A surface that mixes oily side chains with a lysine and exposed loop backbone poses a chemical problem: a binder must cover the grease without stranding polar groups away from water. Here that surface belongs to a MoaD/ThiS family protein from Chitinophagaceae, and the binder is a nanobody. Nothing below has been made or tested, and all structures and outcomes are computed.

Target: MDITVLFFGQLAELADTNETVFQSVIDTDALKIQLQQKYPPFADAAYIIAVNKIVTDQNIPLFNGATVALLPPFSGG

Starting nanobody: QVQLVESGGGLVQAGGSLRLSCAASGRTADLAMVGWFRQAPGKEREFVAAIDLDGDSTYYADSVKGRFTISRDNAKNTVYLQMNSLKPEDTAVYYCAASEFISKDPSLLNIWQYWGQGTQVTVSS

Co-folded model of the target and the binder:
């Protein structure tokens, strides 16, 4: 089971890559934990999660082949 | 890599109409939503309207429902905000915003990746 994670904006610098693959990730809460384990600075980083282009603020399940985008938060002004 | 340019702002009397345009250029193929926000002096930027470019679903703040209409051209390069029955309370700088992502709550500022410089709308009583 593969989940593709895309890093946008300064998050790509934080991860030193634009893209990575995670395995055995059952939901977005589990992804957050694995993310900070693989990339320790993400424990302190703010980011938004979009699953298959749809932004979510809740824990949702992840299925094989899902694309998860991590977006830096930003203000318009 | 996306640039947004607003136009169509100006001075109008209460009850009048204006049409704002937002022209998008650059890497626009991946855009999924375009929206309009506004900011009056001393207030927080607030959501006005948004359109889902894939499904043409539209979203409106309660304060503008029935008066404002968001639409787009067939080429997906320009999004319009038709503002009718304007009130002095509509006076603000209006900003176009765009995102590669779809949100169930487009009023949240943190999903919007690209912003225009704003166009002033002034509604006199």
């Amino acid at each position: 089971m593969d989940i593709t994670v895309l890093f946008f904006g300064q998050l790509a610098e934080l991860a030193d890559t634009n893209e990575t693959v995670f395995q055995s990730v059952i939901d977005t809460d589990a992804l957050k934990i694995q993310l900070q384990q693989k990339y320790p600075p993400f424990a302190d980083a703010a980011y938004i999660i979009a699953v298959n282009k749809i932004v979510t603020d809740q824990n949702i399940p992840l299925f094989n082949g899902a694309t998860v985008a991590l977006l830096p938060p930003f203000s318009g002004g | 890599q996306v640039q947004l340019v607003e136009s169509g702002g100006g001075l109008v009397q209460a009850g009048g109409s204006l049409r704002l345009s937002c022209a998008a250029s650059g890497r626009t193929a991946d855009l999924a939503m375009v929206g309009w926000f506004r900011q009056a002096p001393g207030k927080e930027r607030e959501f006005v309207a948004a359109i889902d470019l894939d499904g043409d679903s539209t979203y409106y703040a309660d304060s503008v429902k029935g008066r404002f209409t968001i639409s787009r051209d067939n080429a997906k390069n320009t999004v319009y905000l038709q503002m009718n029955s304007l009130k002095p309370e509509d006076t603000a700088v209006y900003y176009c915003a765009a995102s590669e992502f779809i949100s169930k709550d487009p009023s949240l500022l943190n999903i919007w990746q690209y912003w225009g410089q704003g166009t002033q709308v002034t509604v006199s009583s």

Numbering runs sequentially along each chain, without an antibody scheme. Every swap is made in the nanobody, on the best design so far, called the template. The first template has no reliable pose on the target.

## Variant 1: F101I

Phe101, in CDR3, has no dependable contacts yet. Where does F101I land relative to the template?

Prediction: Below it. There is still no reliable pose, so contacts cannot explain the drop.

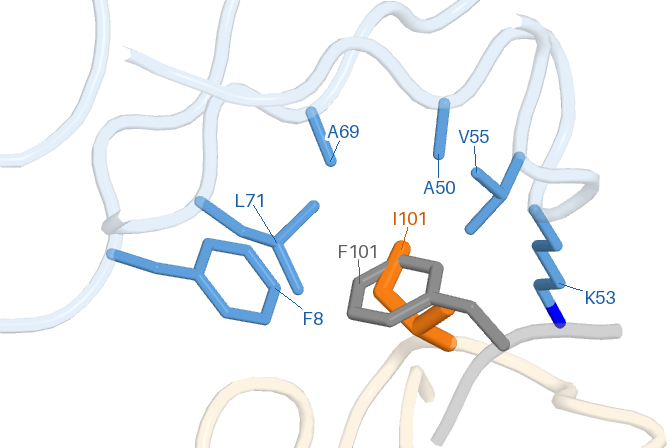
F101I near target Phe8, Ala50 and Leu71, with the old side chain gray, the new one orange and target residues blue. In every panel, a dashed line is a polar contact in that particular model; the text counts only contacts that most of the models share.

## Variant 2: D54T

Asp54, in CDR2, likewise has no established partner. Is D54T neutral for binding?

Prediction: Yes, about neutral. Removing this charge leaves the pose unresolved, and the template stays.

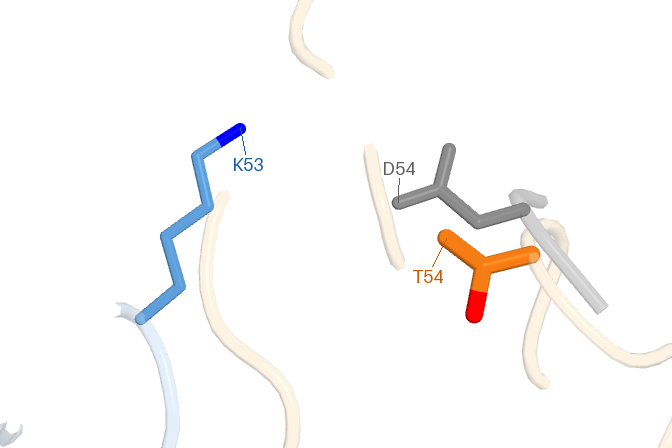
D54T with target Lys53.

## Variant 3: N110G

Asn110, in CDR3, has no defined contacts either. Does N110G help the nanobody stick?

Prediction: Yes, greatly. A pose emerges, with Gly110 brushing target Ile48, Leu71, Pro72, Pro73 and Phe74. Lacking a side chain, glycine probably lets the loop bend and lie close. This becomes the template.

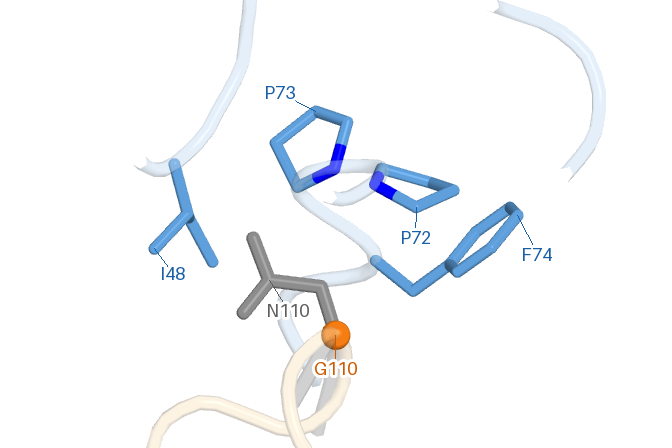
N110G near target Ile48, Pro72, Pro73 and Phe74, with the old binder laid onto the new pose.

## Variant 4: L109E

Leu109, in CDR3, rests on target Phe74. Would L109E be a step backward?

Prediction: No, more like standing still. The backbone of Glu109 hydrogen-bonds to target Ser75, perhaps offsetting the lost packing. The template keeps leucine.

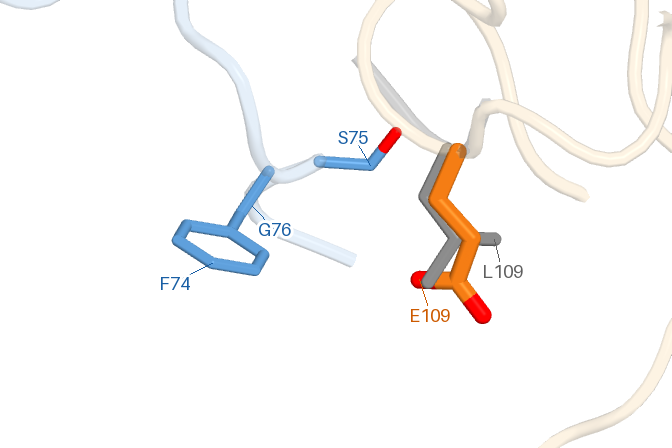
L109E with target Phe74, Ser75 and Gly76.

## Variant 5: F101L

Phe101 now lies against target Phe8, Ala50, Lys53, Ala69 and Leu71. True or false: F101L boosts affinity.

Prediction: False; affinity falls sharply. Leucine reaches target Val55 but loses Phe8 and Ala69, while binder Ile111 leaves target Leu71. This patch seems to need a broad aromatic ring.

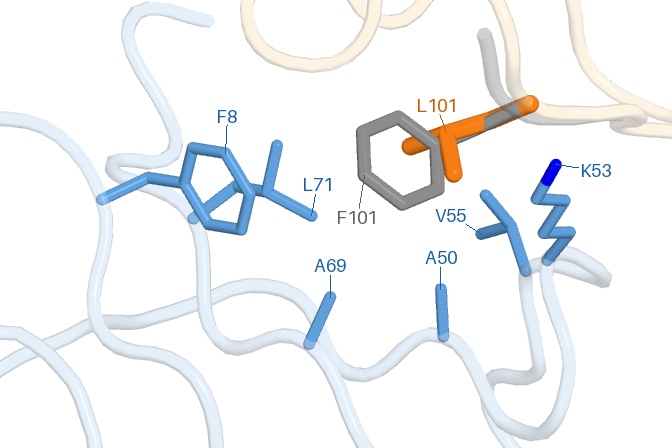
F101L among target Phe8, Ala50, Lys53, Val55, Ala69 and Leu71.

## Variant 6: Q113L

Gln113, in CDR3, only grazes target Phe8. Where does Q113L land against the template?

Prediction: Above it. Leu113 packs against Phe8, whose ring probably suits a hydrocarbon neighbor better than a polar amide. The swap joins the template.

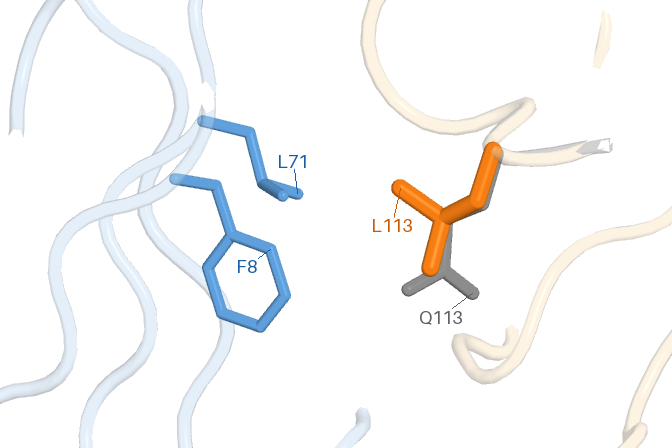
Q113L with target Phe8 and Leu71.

## Variant 7: L109A and G110A

Leu109 contacts target Phe74, and Gly110 now shares a backbone hydrogen bond with target Pro73. Is L109A with G110A a neutral change?

Prediction: No, it is very detrimental. Ala109 just skims target Ser75, Ala110 touches Pro73 without the bond, and binder Trp115 loses its packing on Ser75. Either swap could be responsible.

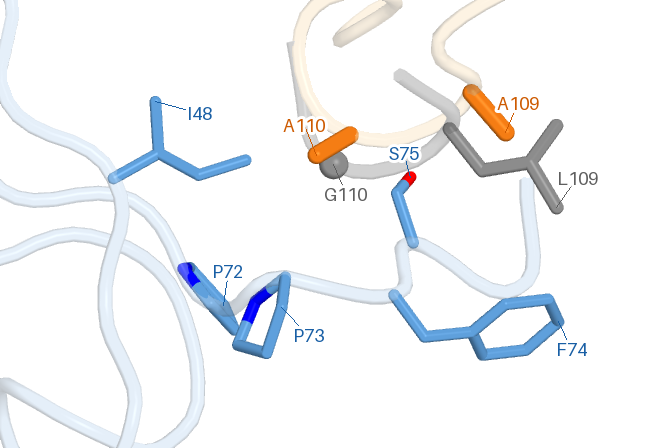
L109A and G110A near target Pro73, Phe74 and Ser75.

## Variant 8: L108W and G110I

Leu108, in CDR3, sits on target Ile48, and Gly110 bonds to target Pro73. Do L108W and G110I together improve the grip?

Prediction: No, binding is much worse, and no reliable pose remains. Added bulk may crowd the loop, though the two effects cannot be separated.

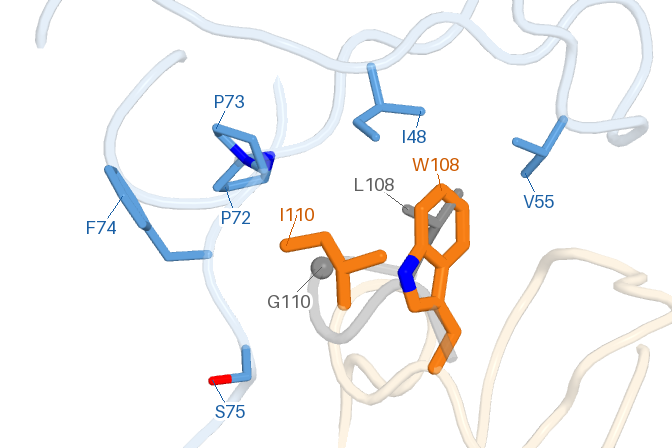
L108W and G110I near target Ile48, Pro72 and Pro73.

## Variant 9: L109N

Leu109 still covers target Phe74. Would L109N set the binder back?

Prediction: Yes, binding worsens. Asn109 trades that packing for a backbone hydrogen bond to target Ser75. Glutamate made the same trade harmlessly on the previous template, so contacts alone do not explain the difference.

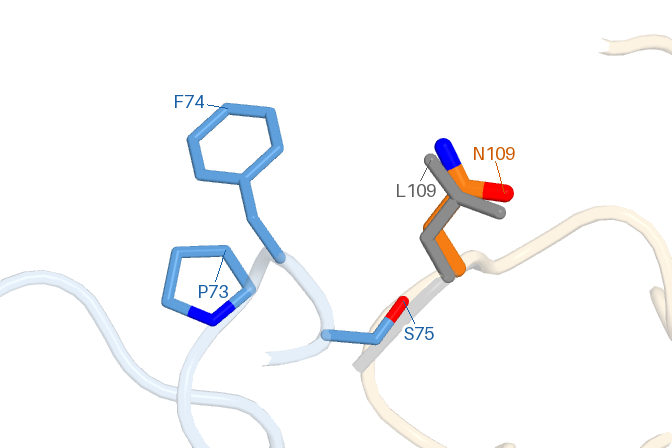
L109N with target Pro73, Phe74 and Ser75.

## Variant 10: I102T

Ile102, in CDR3, forms backbone-to-backbone hydrogen bonds with target Lys53 and Val55. True or false: I102T raises affinity.

Prediction: False; affinity stays about level. Thr102 keeps these bonds, which suggests that the main chain does the work here. The template retains isoleucine.

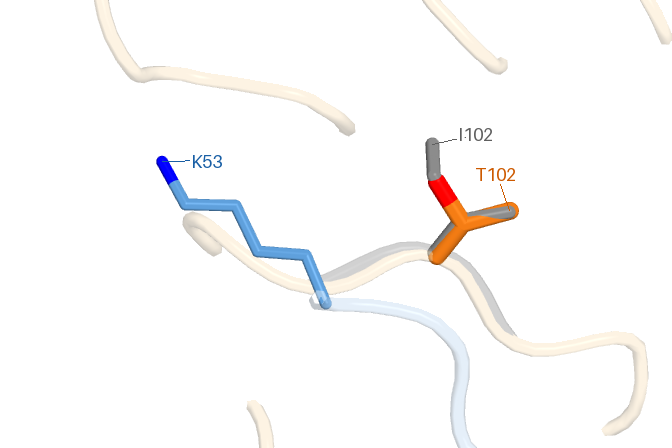
I102T with target Lys53.

## Variant 11: F101V and G110N

Phe101 covers the patch around target Phe8 and Leu71, while Gly110 bonds to target Pro73. Where does F101V with G110N land?

Prediction: Far below the template, without a dependable pose. Shrinking residue 101 and restoring the original Asn110 are both plausible causes, given the earlier single swaps.

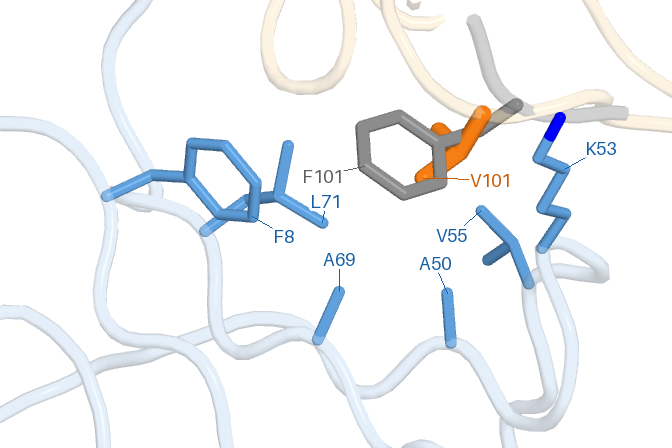
F101V among target Phe8, Ala50, Lys53, Val55, Ala69 and Leu71.

## Variant 12: I111W

Ile111, in CDR3, nestles against target Ile48 and Leu71. Is I111W neutral?

Prediction: No, it is highly detrimental. The pose becomes uncertain, possibly because tryptophan is too large for the space isoleucine fills.

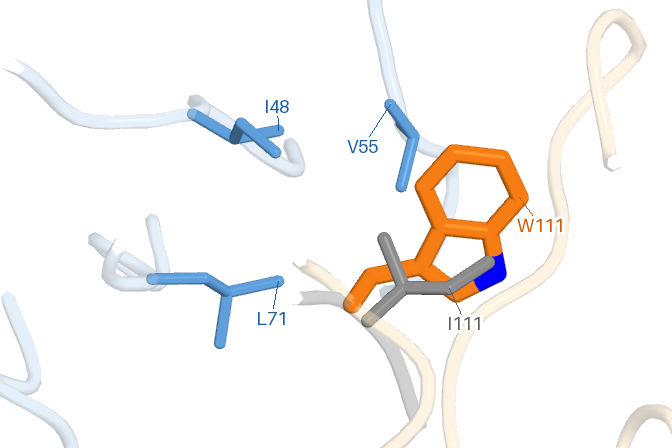
I111W with target Ile48, Val55 and Leu71.

## Variant 13: E100G

Glu100, in CDR3, makes glancing contact with target Lys53. Does E100G tighten binding?

Prediction: No, it weakens it. Gly100 grazes Lys53 too, so contacts offer no explanation. A lost charge attraction or a floppier loop might be the cause.

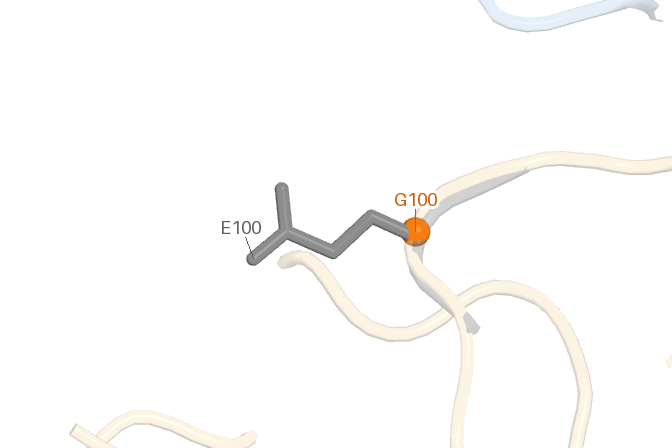
E100G, with no target residue close enough to draw.

## Variant 14: G110Y

Gly110 holds its backbone bond to target Pro73. Would G110Y be a step backward?

Prediction: Yes, a large one, and no convincing pose survives. This swap isolates position 110 and suggests there is too little room for a ring.

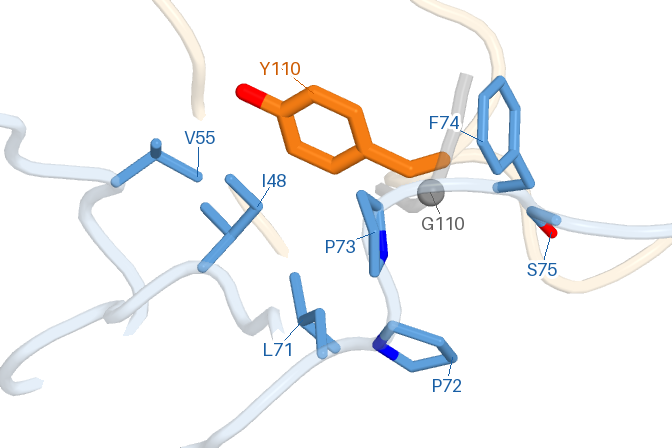
G110Y near target Ile48, Pro72, Pro73 and Phe74.

## Variant 15: A29S

Ala29, in CDR1, has no lasting contact with the target. True or false: A29S boosts affinity.

Prediction: False; affinity hardly moves, and the swap is not kept. Ser29 finds no steady partner either. The bond from binder Gly110 to target Pro73 disappears, so it may not be essential by itself.

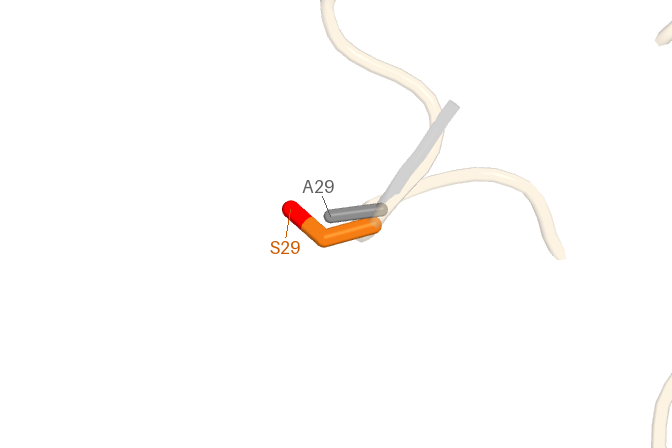
A29S, with no target residue near enough to show.

## Variant 16: A32L and L109E

Ala32, in CDR1, lacks a steady partner, and Leu109 rests on target Phe74. Where does A32L with L109E land?

Prediction: Above the template, which takes on both swaps. Leu32 packs against target Lys53, probably along its hydrocarbon stem. Glu109 keeps contact with Phe74, and the backbones of Glu109 and binder Trp112 both hydrogen-bond to target Ser75. L109E alone was neutral on an earlier template, but A32L has not been tried alone, so the credit stays with the pair.

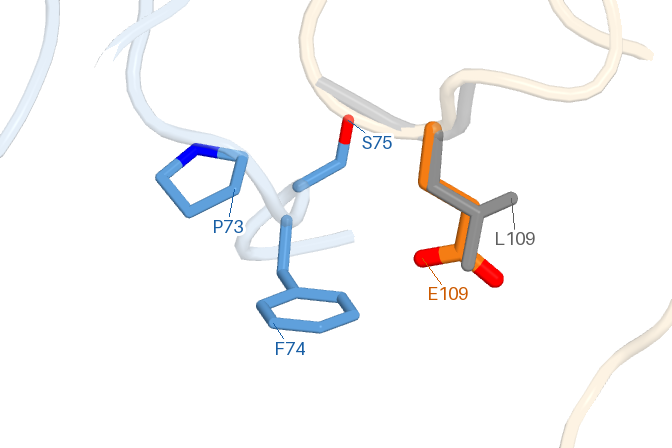
L109E with target Pro73, Phe74 and Ser75.

## Variant 17: D56G

Asp56, in CDR2, makes no consistent target contact. Is D56G neutral?

Prediction: Yes, roughly. Gly56 makes none either, as suits a position outside the interface. The template is unchanged.

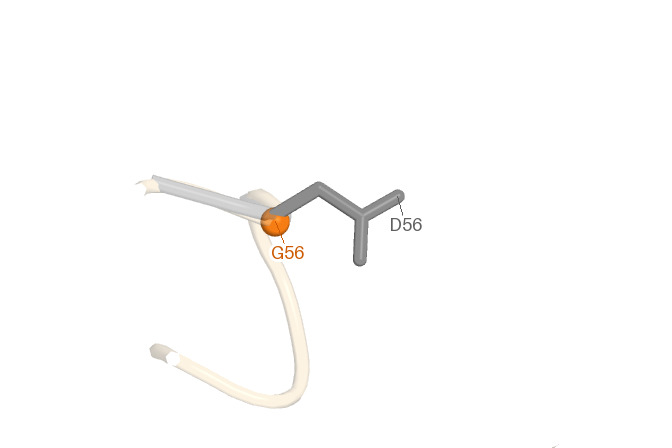
D56G, with no target residue close enough to draw.

## Variant 18: G110Y

In the updated template, Gly110 still bonds to target Pro73. Does G110Y improve binding in this setting?

Prediction: No, it makes it far worse. Tyr110 packs against target Ile48, Pro72 and Pro73, but binder Ile111, Leu113 and Trp115 lose their packing on target Leu71, Phe8 and Ser75, respectively. The ring appears to wedge its neighbors off the surface.

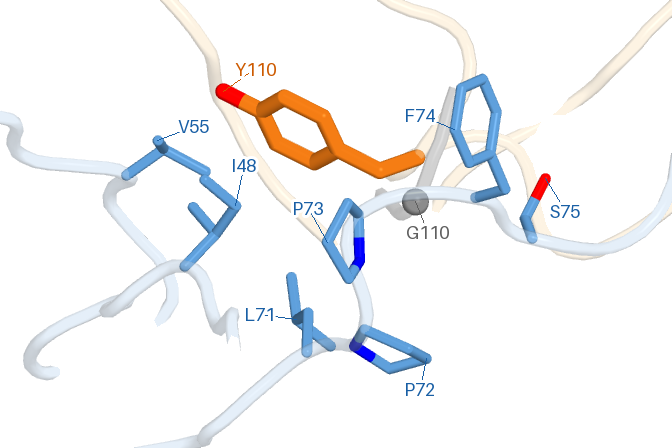
G110Y near target Ile48, Leu71, Pro72 and Pro73.

## What this target wants

The best design overall is variant 16, carrying A32L, L109E, N110G and Q113L. It is predicted to bind far better than the start, with a confidently modelled interface.

Final nanobody: QVQLVESGGGLVQAGGSLRLSCAASGRTADLLMVGWFRQAPGKEREFVAAIDLDGDSTYYADSVKGRFTISRDNAKNTVYLQMNSLKPEDTAVYYCAASEFISKDPSLEGIWLYWGQGTQVTVSS

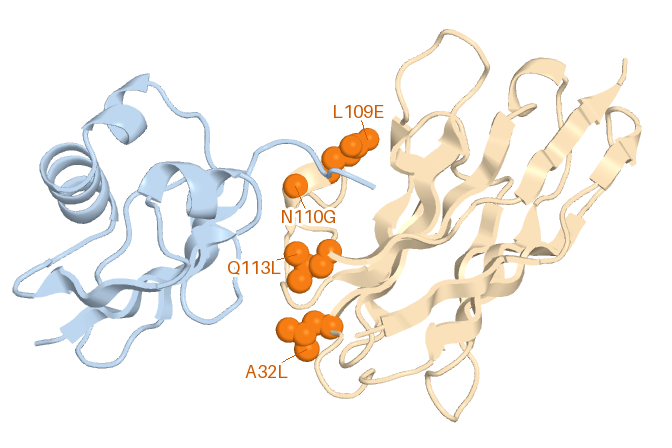
The final complex, with the target pale blue, the binder pale orange and side chains that differ from the start as orange spheres.

The predictions favor a CDR3 that lays well-fitted hydrophobic side chains on the target's strands. Binder Phe101 supplies a ring across target Phe8, Ala50, Ala69 and Leu71, with Leu113 adding cover on Phe8. Binder Leu108 and Ile111 offer medium-sized aliphatic groups to target Ile48, and Ile111 also meets Leu71. Glycine at binder position 110 seems to let all of this sit close.

Around that core, the modelled hydrogen bonds rely heavily on backbone. Binder position 102, which accepts isoleucine or threonine, pairs with target Lys53 and Val55, while binder Glu109 and Trp112 bond to target Ser75. At the edges, binder Leu32 touches target Lys53 and binder Ser103 touches target Val55. From the framework, Trp115 packs on target Ser75 and Gly77, and Arg45 bonds to the backbone of Gly77.

The predictions also favor keeping binder Glu100 and a longer side chain, leucine or glutamate, at 109. They argue against replacing the ring at 101 with an aliphatic group, adding bulk at 110, or placing tryptophan at 111.